# A nanobody against riboflavin kinase, side chain by side chain

Our starting design was a nanobody that lay across the helices and neighbouring loops of a Parcubacteria group riboflavin kinase, using its framework as well as all three CDRs. Every structure and binding effect here was computed, and none was measured.

The target: MHKIVKGVVQKGKGYAGTLGFPTVNIPLADDISGIFAARVTVKEGEAPYMAAVFADPKRKILEAHILDFEDDLVGQEIGIELFEKIRETEKFESEDDLRAAIAEDIKKVRRKL

The starting nanobody: QVQLQESGGGLVQPGGSLRLSCAASGSGVNLDVVGWYRQAPGKQREPVAISLDEGSTNYAEPVKGRFTISRDNAQNKVYLQMNSLKPEDTAVYYCWLVDVEKRKISWGQGTQVTVSS

Computed backbone of the complex, before any changes:
Amino acid sequence: MHKIVKGVVQKGKGYAGTLGFPTVNIPLADDISGIFAARVTVKEGEAPYMAAVFADPKRKILEAHILDFEDDLVGQEIGIELFEKIRETEKFESEDDLRAAIAEDIKKVRRKL
Amino acid sequence: QVQLQESGGGLVQPGGSLRLSCAASGSGVNLDVVGWYRQAPGKQREPVAISLDEGSTNYAEPVKGRFTISRDNAQNKVYLQMNSLKPEDTAVYYCWLVDVEKRKISWGQGTQVTVSS
């Protein structure tokens, strides 16, 4: 069973965006954690986009990098379907290690298409 | 060990263009995720453009529509075409490579771009 979270995209840059991987954030009320392959519905009736999603219960957000998408969604409601956990959260010694891990996550999500 | 060398930087007037090149060399070079970062004086290094594969790219907001990243995997080269340059683009530009399977990052030494009237 897949988890679907709907939310309004928040103002501000996601943390991964500061590292070079643009993301959008929506609120997360659940205690879900980890890195997930996901489908993002931007407009009802359109095919969803694939995404790499960081579920962060500490910040209470889902932070999504939407593949093949470059539009501004701030203030718009989107749906995120988490369908596969690809790893647990990790602590990294450097920002470079984190960038490499994020790059790996995105490549794994793309291979699921 | 992968080594990255940038070239093509220089002094240019506002509105001008430059094309940066990055050559990757060494044993086992595999262009996987590649990109360009820049660092202006007194500022933190910031992302400019990242190519996730031959068809998937991401650009920092200030450079969208003006900069184009491209790659030649056969020659192990990465490029940044910079058009409509502004003084705010003045920085040292760094080439960047991730070998995803090894979780290893390589950085180039940087090339200076100066945009001045």
């Amino acid at each position: 069973m897949h988890k679907i979270v709907k939310g309004v995209v928040q103002k501000g840059k996601g943390y991964a965006g500061t590292l070079g991987f643009p993301t959008v954030n929506i609120p997360l009320a659940d205690d879900i954690s980890g890195i997930f392959a996901a489908r993002v519905t931007v407009k009802e009736g359109e095919a969803p986009y694939m995404a790499a999603v960081f579920a962060d219960p500490k910040r209470k957000i889902l932070e999504a990098h939407i593949l093949d998408f470059e539009d501004d969604l701030v203030g718009q409601e989107i749906g995120i379907e988490l369908f596969e956990k690809i790893r647990e959260t990790e602590k990294f010694e450097s920002e470079d290690d984190l960038r490499a891990a994020i790059a790996e996550d995105i490549k794994k999500v793309r291979r699921k298409l | 060990q992968v080594q990255l060398q940038e070239s093509g930087g220089g002094l240019v007037q506002p509105g001008g263009s430059l094309r940066l090149s990055c050559a990757a060399s060494g044993s086992g070079v595999n262009l996987d995720v590649v990109g360009w970062y820049r660092q202006a004086p007194g500022k933190q290094r910031e992302p400019v453009a990242i190519s996730l594969d031959e068809g998937s790219t991401n650009y920092a907001e200030p450079v969208k529509g003006r900069f184009t990243i491209s790659r030649d995997n056969a020659q192990n080269k990465v490029y940044l075409q910079m058009n409509s340059l502004k003084p705010e683009d003045t920085a040292v530009y760094y080439c960047w490579l991730v070998d995803v399977e090894k979780r290893k990052i390589s950085w180039g030494q940087g090339t200076q771009v100066t945009v001045s009237s």

Numbering runs sequentially along each chain, with no antibody scheme. The binder's CDR3 covered the target helix running from D96 past K107, while its D32 and D53 formed salt bridges with the target's K107 and R110. Alongside, the binder's Y37, P47, I50 and N58 met the target stretch from L19 to P22. Each variant was made from the best design so far, which we'll call the parent.

## Across the three CDRs

We begin with L52→A in CDR2, where the leucine only brushed the target's F21, H65, I106 and K107. Under this mutation, predicted affinity moved downward. No reliable pose emerged, but alanine was plausibly too short to reach that largely hydrophobic patch.

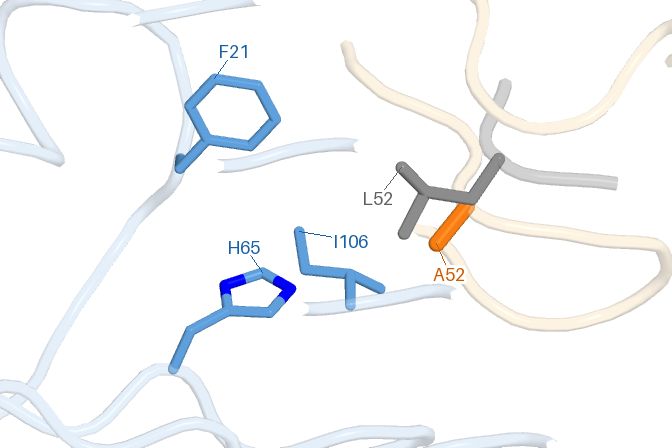
L52→A beside target F21, H65 and I106, with the old side chain gray, the new one orange and target residues blue. Here and below, any dashes link polar atoms that lie close in one sampled model; the description keeps to bonds found in a majority of the models.

Next came Y59→W, V98→P and I105→F. Y59 had grazed the target's E70, V98 had rested on its A100, and I105 had covered its D96, R99 and A100. Against the parent, this variant likely lost on binding. It could not be placed with confidence, so the contacts offered no explanation.

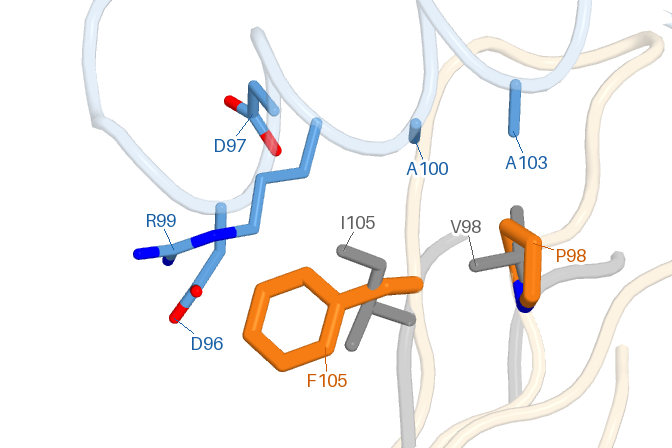
I105→F and V98→P near target D96, R99, A100 and A103.

Another variant combined V33→I, N58→Y and R103→S. On the target, the valine had touched A103 and K107, the asparagine had met P22, and the arginine had paired with E90 and E104. With these mutations present, the modelled hold loosened. The pose was uncertain, and losing the arginine's salt bridges was only one possible cause.

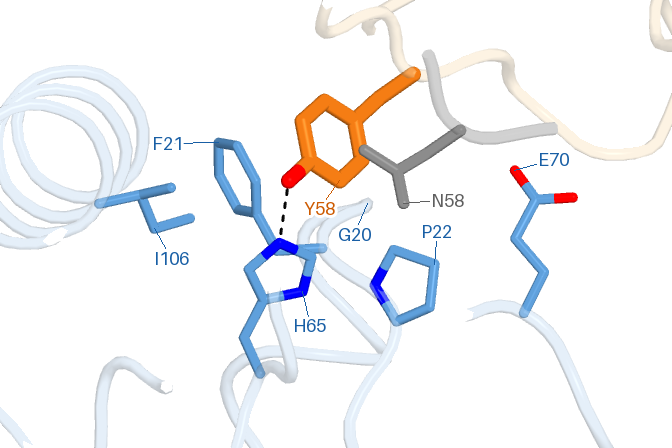
N58→Y near target G20, F21, P22 and H65.

D32→L and T57→K replaced the binder's salt bridge partner for target K107 and a threonine that skimmed target E70. Computed affinity fell, with no dependable pose. Removing an acid and adding a base may have suited the basic K107 and R110 region poorly.

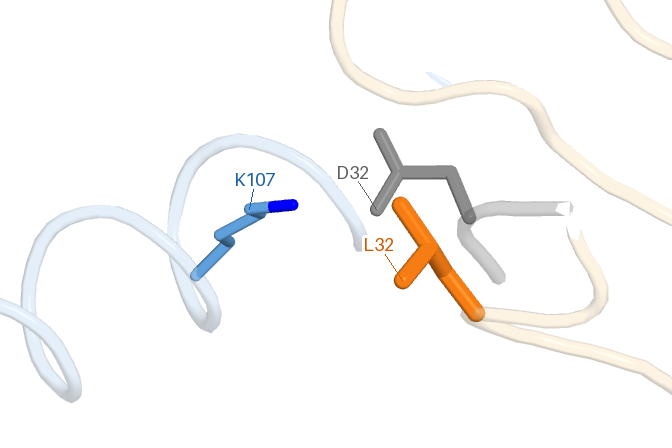
D32→L beside target K107.

## CDR2 and the helix bearing K107 and R110

L52→I returned to the leucine in faint contact with the target's F21, H65, I106 and K107. This variant likely beat the parent on binding, and it became the new parent. Isoleucine settled against F21, I106 and K107, and the binder's D53 gained packing against target R110. Since leucine and isoleucine are the same size, the benefit probably came from shape, with branching nearer the backbone fitting this patch better.

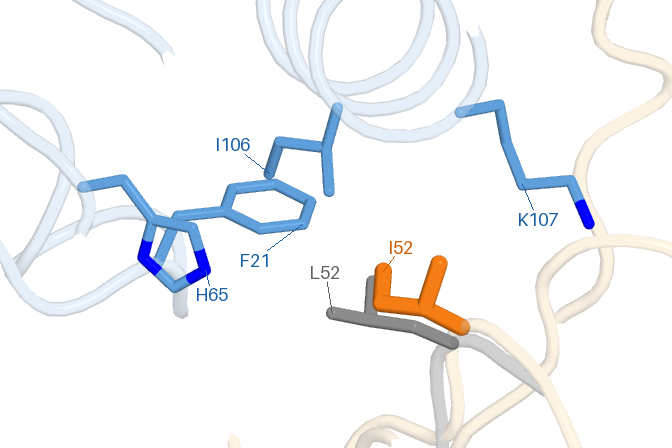
L52→I among target F21, H65, I106 and K107.

N30→R and S56→N came together. N30 had no stable target contact, and S56 lay just within reach of the target's D68 and R110. With this pair, the predicted hold tightened, and both were kept. N56 hydrogen-bonded to target H65, and the I52 backbone to target K107, although D53 lost its new packing and sat near the like-charged target D68. R30 found no steady partner, which suggested, without proving it, that the longer polar side chain at 56 mattered more.

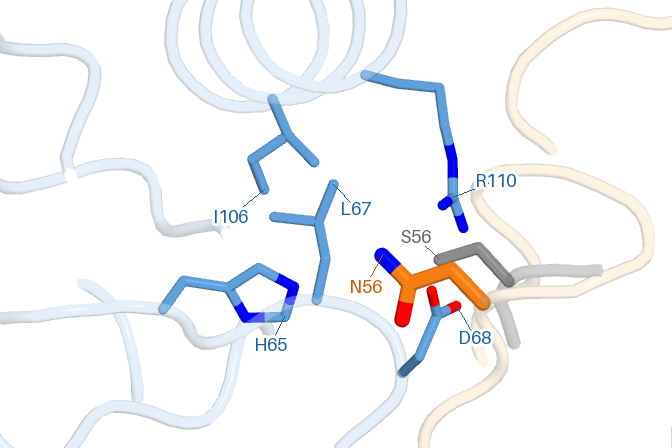
S56→N near target H65, L67, D68 and R110.

Then came G55→S, V100→T and I105→V. On the target, the glycine had hardly reached D68 and R110, the valine had leaned on A103, E104 and K107, and the isoleucine on D96, R99 and A100. Predicted affinity moved upward, and all three were carried forward. S55 hydrogen-bonded to D68 and R110, while N56 gained packing against target L67 and a backbone hydrogen bond to D68. T100 kept A103 and E104, and V105 kept only D96. The polar network around the new hydroxyl was a plausible cause, though no mutation was tested alone.

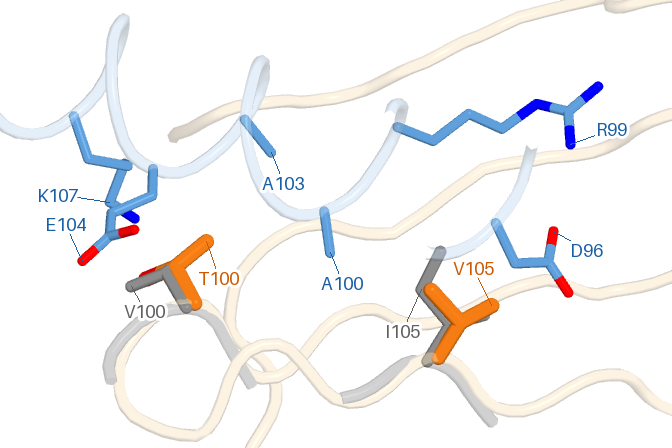
V100→T and I105→V along target D96, A100, A103 and E104.

D53→W replaced an aspartate that formed a salt bridge with target R110 but sat close to target D68. On binding, it likely tied with the parent, which stayed. Tryptophan lay against the target's I106 and K107, and the binder gained contacts with target L19, F21 and P22, but V33 and I52 let go of K107. Added packing and relief from repulsion apparently balanced the lost interactions.

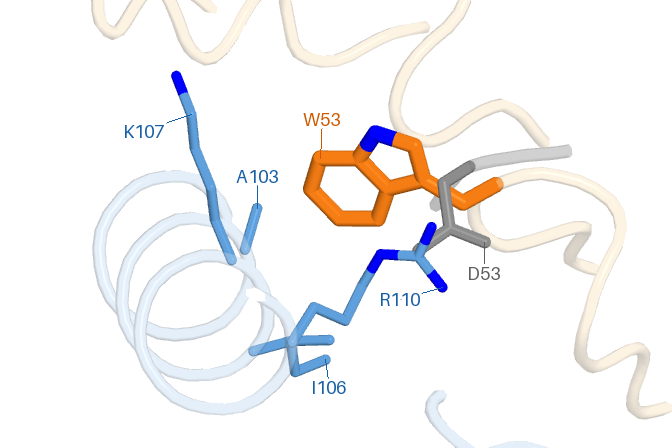
D53→W near target I106, K107 and R110.

## The helix face and the F21 loop

V98→P was now tried alone, at the CDR3 valine resting on target A100. With proline there, the expected hold loosened sharply, and no credible pose remained. Proline restricts the backbone and lacks an amide hydrogen, so it may have distorted the base of CDR3. It could also have accounted for the earlier loss in the variant that included it.

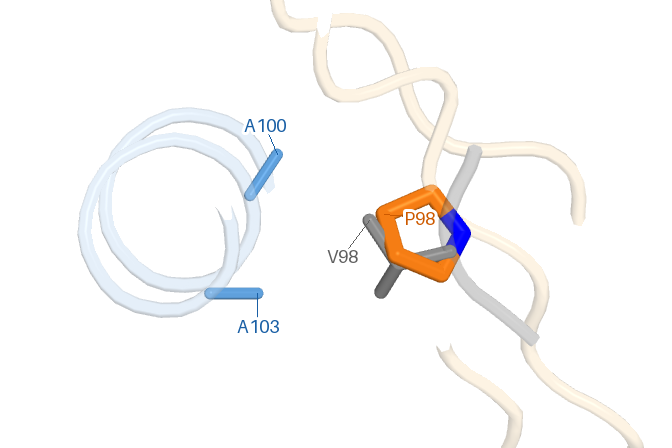
V98→P beside target A100 and A103.

N58→L, R103→K and V105→F followed. N58 had touched target P22, and V105 target D96. R103 had bridged to the target's E90 and E104, lying against A101 and near the positive R87. Under these mutations, modelled affinity declined. L58 reached target F21, P22 and H65, and F105 stayed on D96, but K103 kept only the E104 bridge and I52 lost target K107. The extra hydrophobic contact seemingly did not repay those losses.

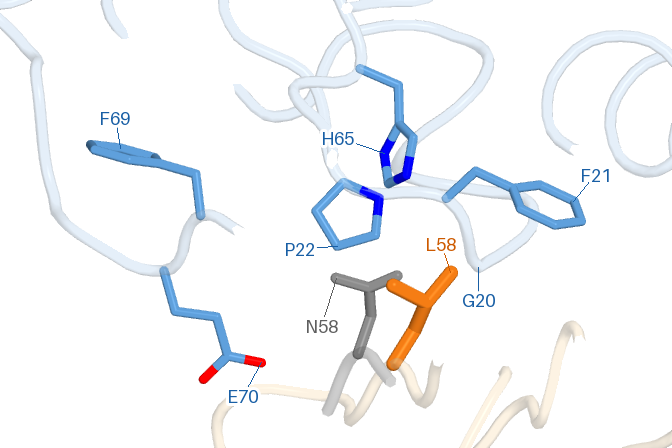
N58→L near target F21, P22 and H65.

V33→F came with two reversions, S55→G and V105→I. V33 had sat against the target's A103 and K107, S55 had bonded to its D68 and R110, and V105 had touched its D96. Against the parent, this variant likely lost heavily on binding. F33 contacted target F21, A103 and I106, while I52 came away from F21 and K107. G55 gave up the serine's hydrogen bonds, and I105 still met D96. Crowding by the ring, the missing hydroxyl, or both could have been responsible.

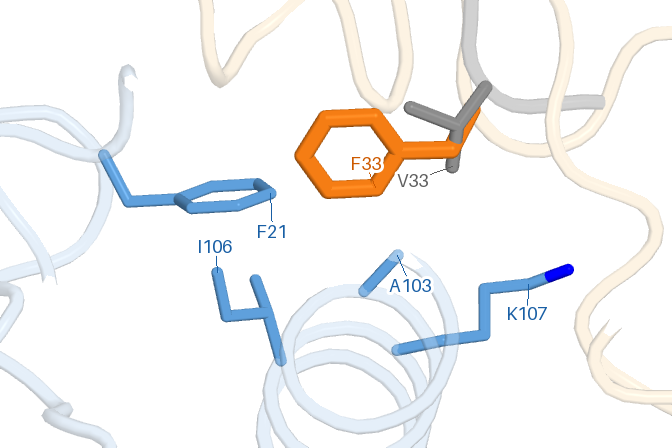
V33→F among target F21, A103, I106 and K107.

## The rim and the H65 to E70 stretch

T57→I changed the CDR2 threonine that skimmed target E70. With isoleucine present, the computed hold tightened, and this became the parent. I57 made no lasting target contact, so the contacts did not explain the gain.

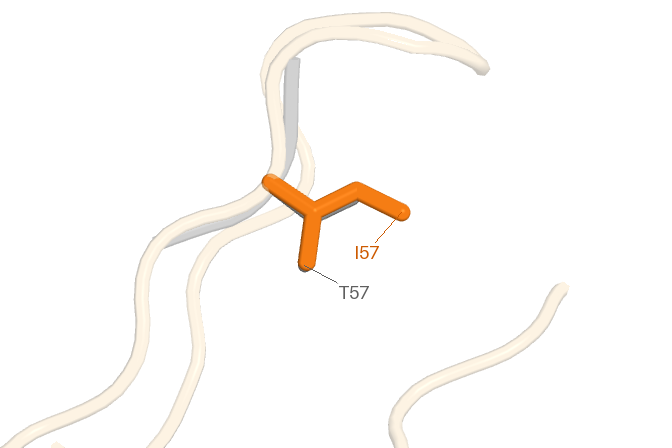
T57→I, with no target residue close enough to draw.

D32→N and N56→D swapped an acid and an amide. D32 had paired with target K107, while N56 had bonded to the target's H65 and D68 and rested on its L67. Predicted affinity dropped. N32 held K107 by a hydrogen bond in place of the salt bridge. D56 kept most contacts, but lost the bond to the D68 backbone and put a negative charge beside that acid. Either change in charge could have been costly.

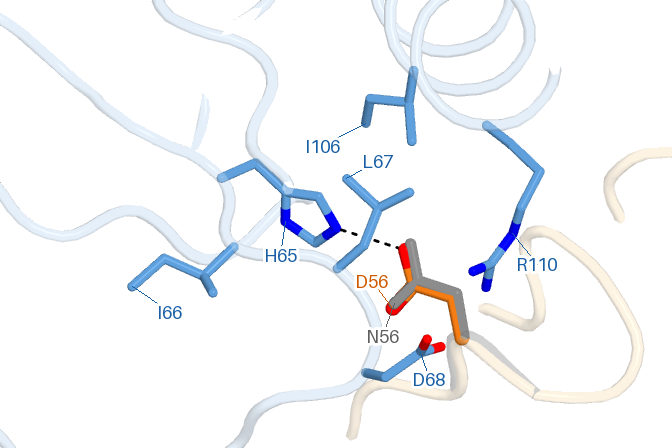
N56→D near target H65, L67, D68 and R110.

K104→I altered a CDR3 lysine that only grazed target A100. It likely drew level with the parent on binding and was not kept. Isoleucine had no regular target partner, suggesting that this position contributed little.

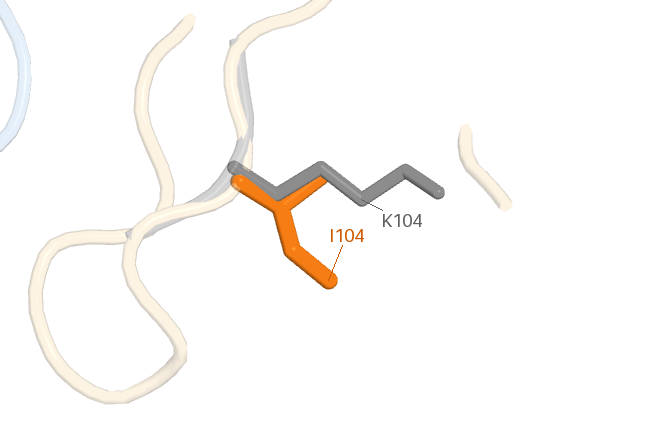
K104→I, with no target residue near enough to show.

N56→S restored the original serine in place of the asparagine engaging target H65, L67 and D68. With serine back, the predicted grip slackened. S56 bonded to target R110 instead, S55 lost its bond to D68, and the I52 backbone lost its bond to target K107. This single mutation supported the idea that asparagine helped seat the surrounding loop.

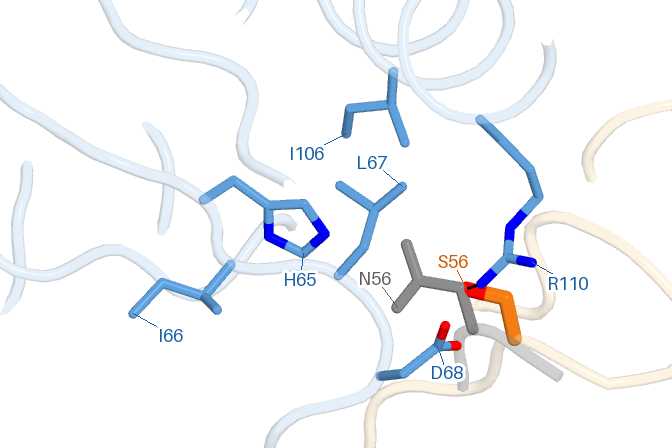
N56→S near target H65, L67, D68 and R110.

## Around K107 and the charged contacts

D32→T, V33→N and I52→L changed three binder residues that all met target K107. V33 also touched the target's A103, and I52 its F21, H65 and I106. Under this combination, computed affinity fell steeply. No trustworthy pose was found, but removing a salt bridge while disturbing the adjacent hydrophobic packing was a reasonable explanation.

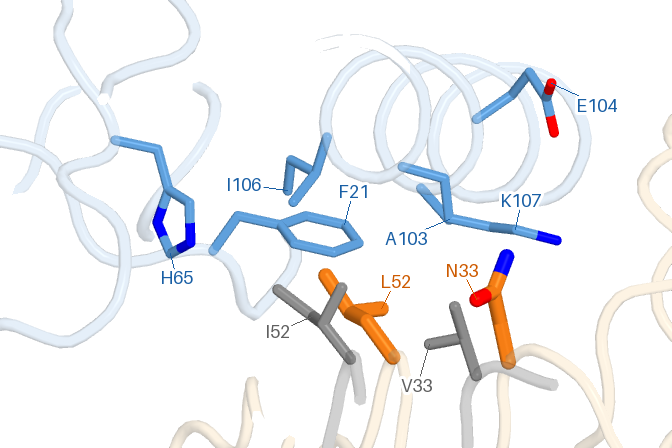
I52→L and V33→N near target F21, A103, I106 and K107.

D32→Y, S55→V and R103→I replaced, respectively, the binder's partners for target K107, for D68 and R110, and for E90 and E104. Against the parent, this variant likely lost by a wide margin on binding. Its placement was unresolved, though these more hydrophobic side chains presumably could not replace the salt bridges and hydrogen bonds.

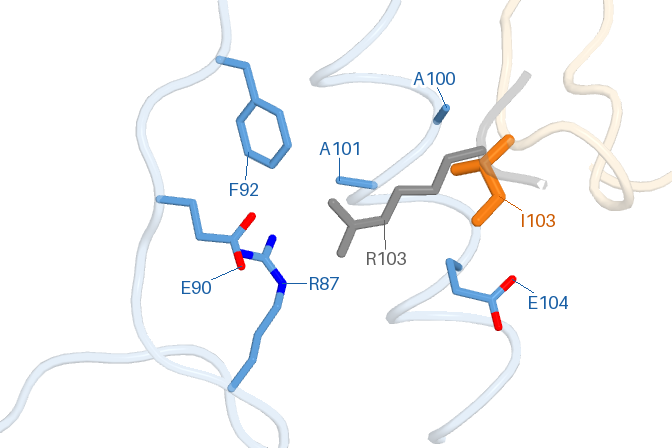
R103→I near target R87, E90, A101 and E104.

## The whole interface

The best design overall was the parent produced by T57→I, carrying N30→R, L52→I, G55→S, S56→N, T57→I, V100→T and I105→V. It was predicted to bind far better than the start, with moderate confidence in its modelled interface.

Its sequence: QVQLQESGGGLVQPGGSLRLSCAASGSGVRLDVVGWYRQAPGKQREPVAISIDESNINYAEPVKGRFTISRDNAQNKVYLQMNSLKPEDTAVYYCWLVDTEKRKVSWGQGTQVTVSS

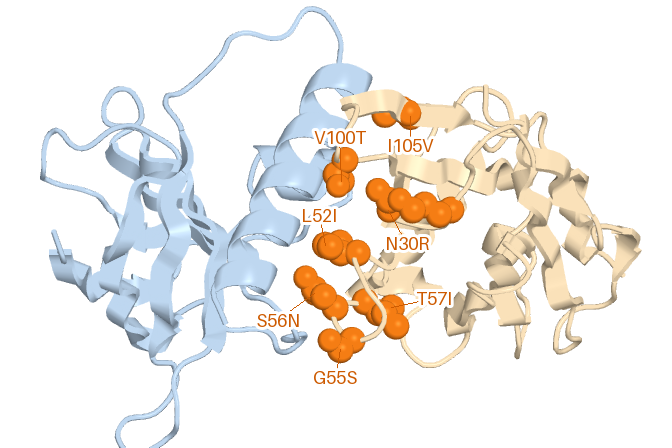
The final complex, with the target pale blue, the binder pale orange and side chains that differ from the start as orange spheres.

So what did this target want? The predictions favored compact, branched hydrophobic residues at binder positions 33 and 52, against the target's F21, A103, I106 and K107. They favored neutral hydrogen-bonding residues in CDR2, with serine at 55 and especially asparagine at 56, facing the target's H65, D68 and R110. Isoleucine at 57 helped for reasons the contacts left open.

The best design also retained the binder's D32 opposite target K107 and its R103 opposite target E90 and E104, although those positions were only changed in combinations. Position 53 accepted aspartate or tryptophan. The binder's V98, T100 and V105 lined the target helix, beside the untested Y37, W96 and W107.

The predictions argued against proline at 98, alanine at 52 and serine at 56. Less directly, they argued against a bulky or polar residue at 33, an acid at 56, and trading the binder's charged contacts at 32 and 103 for hydrophobic bulk.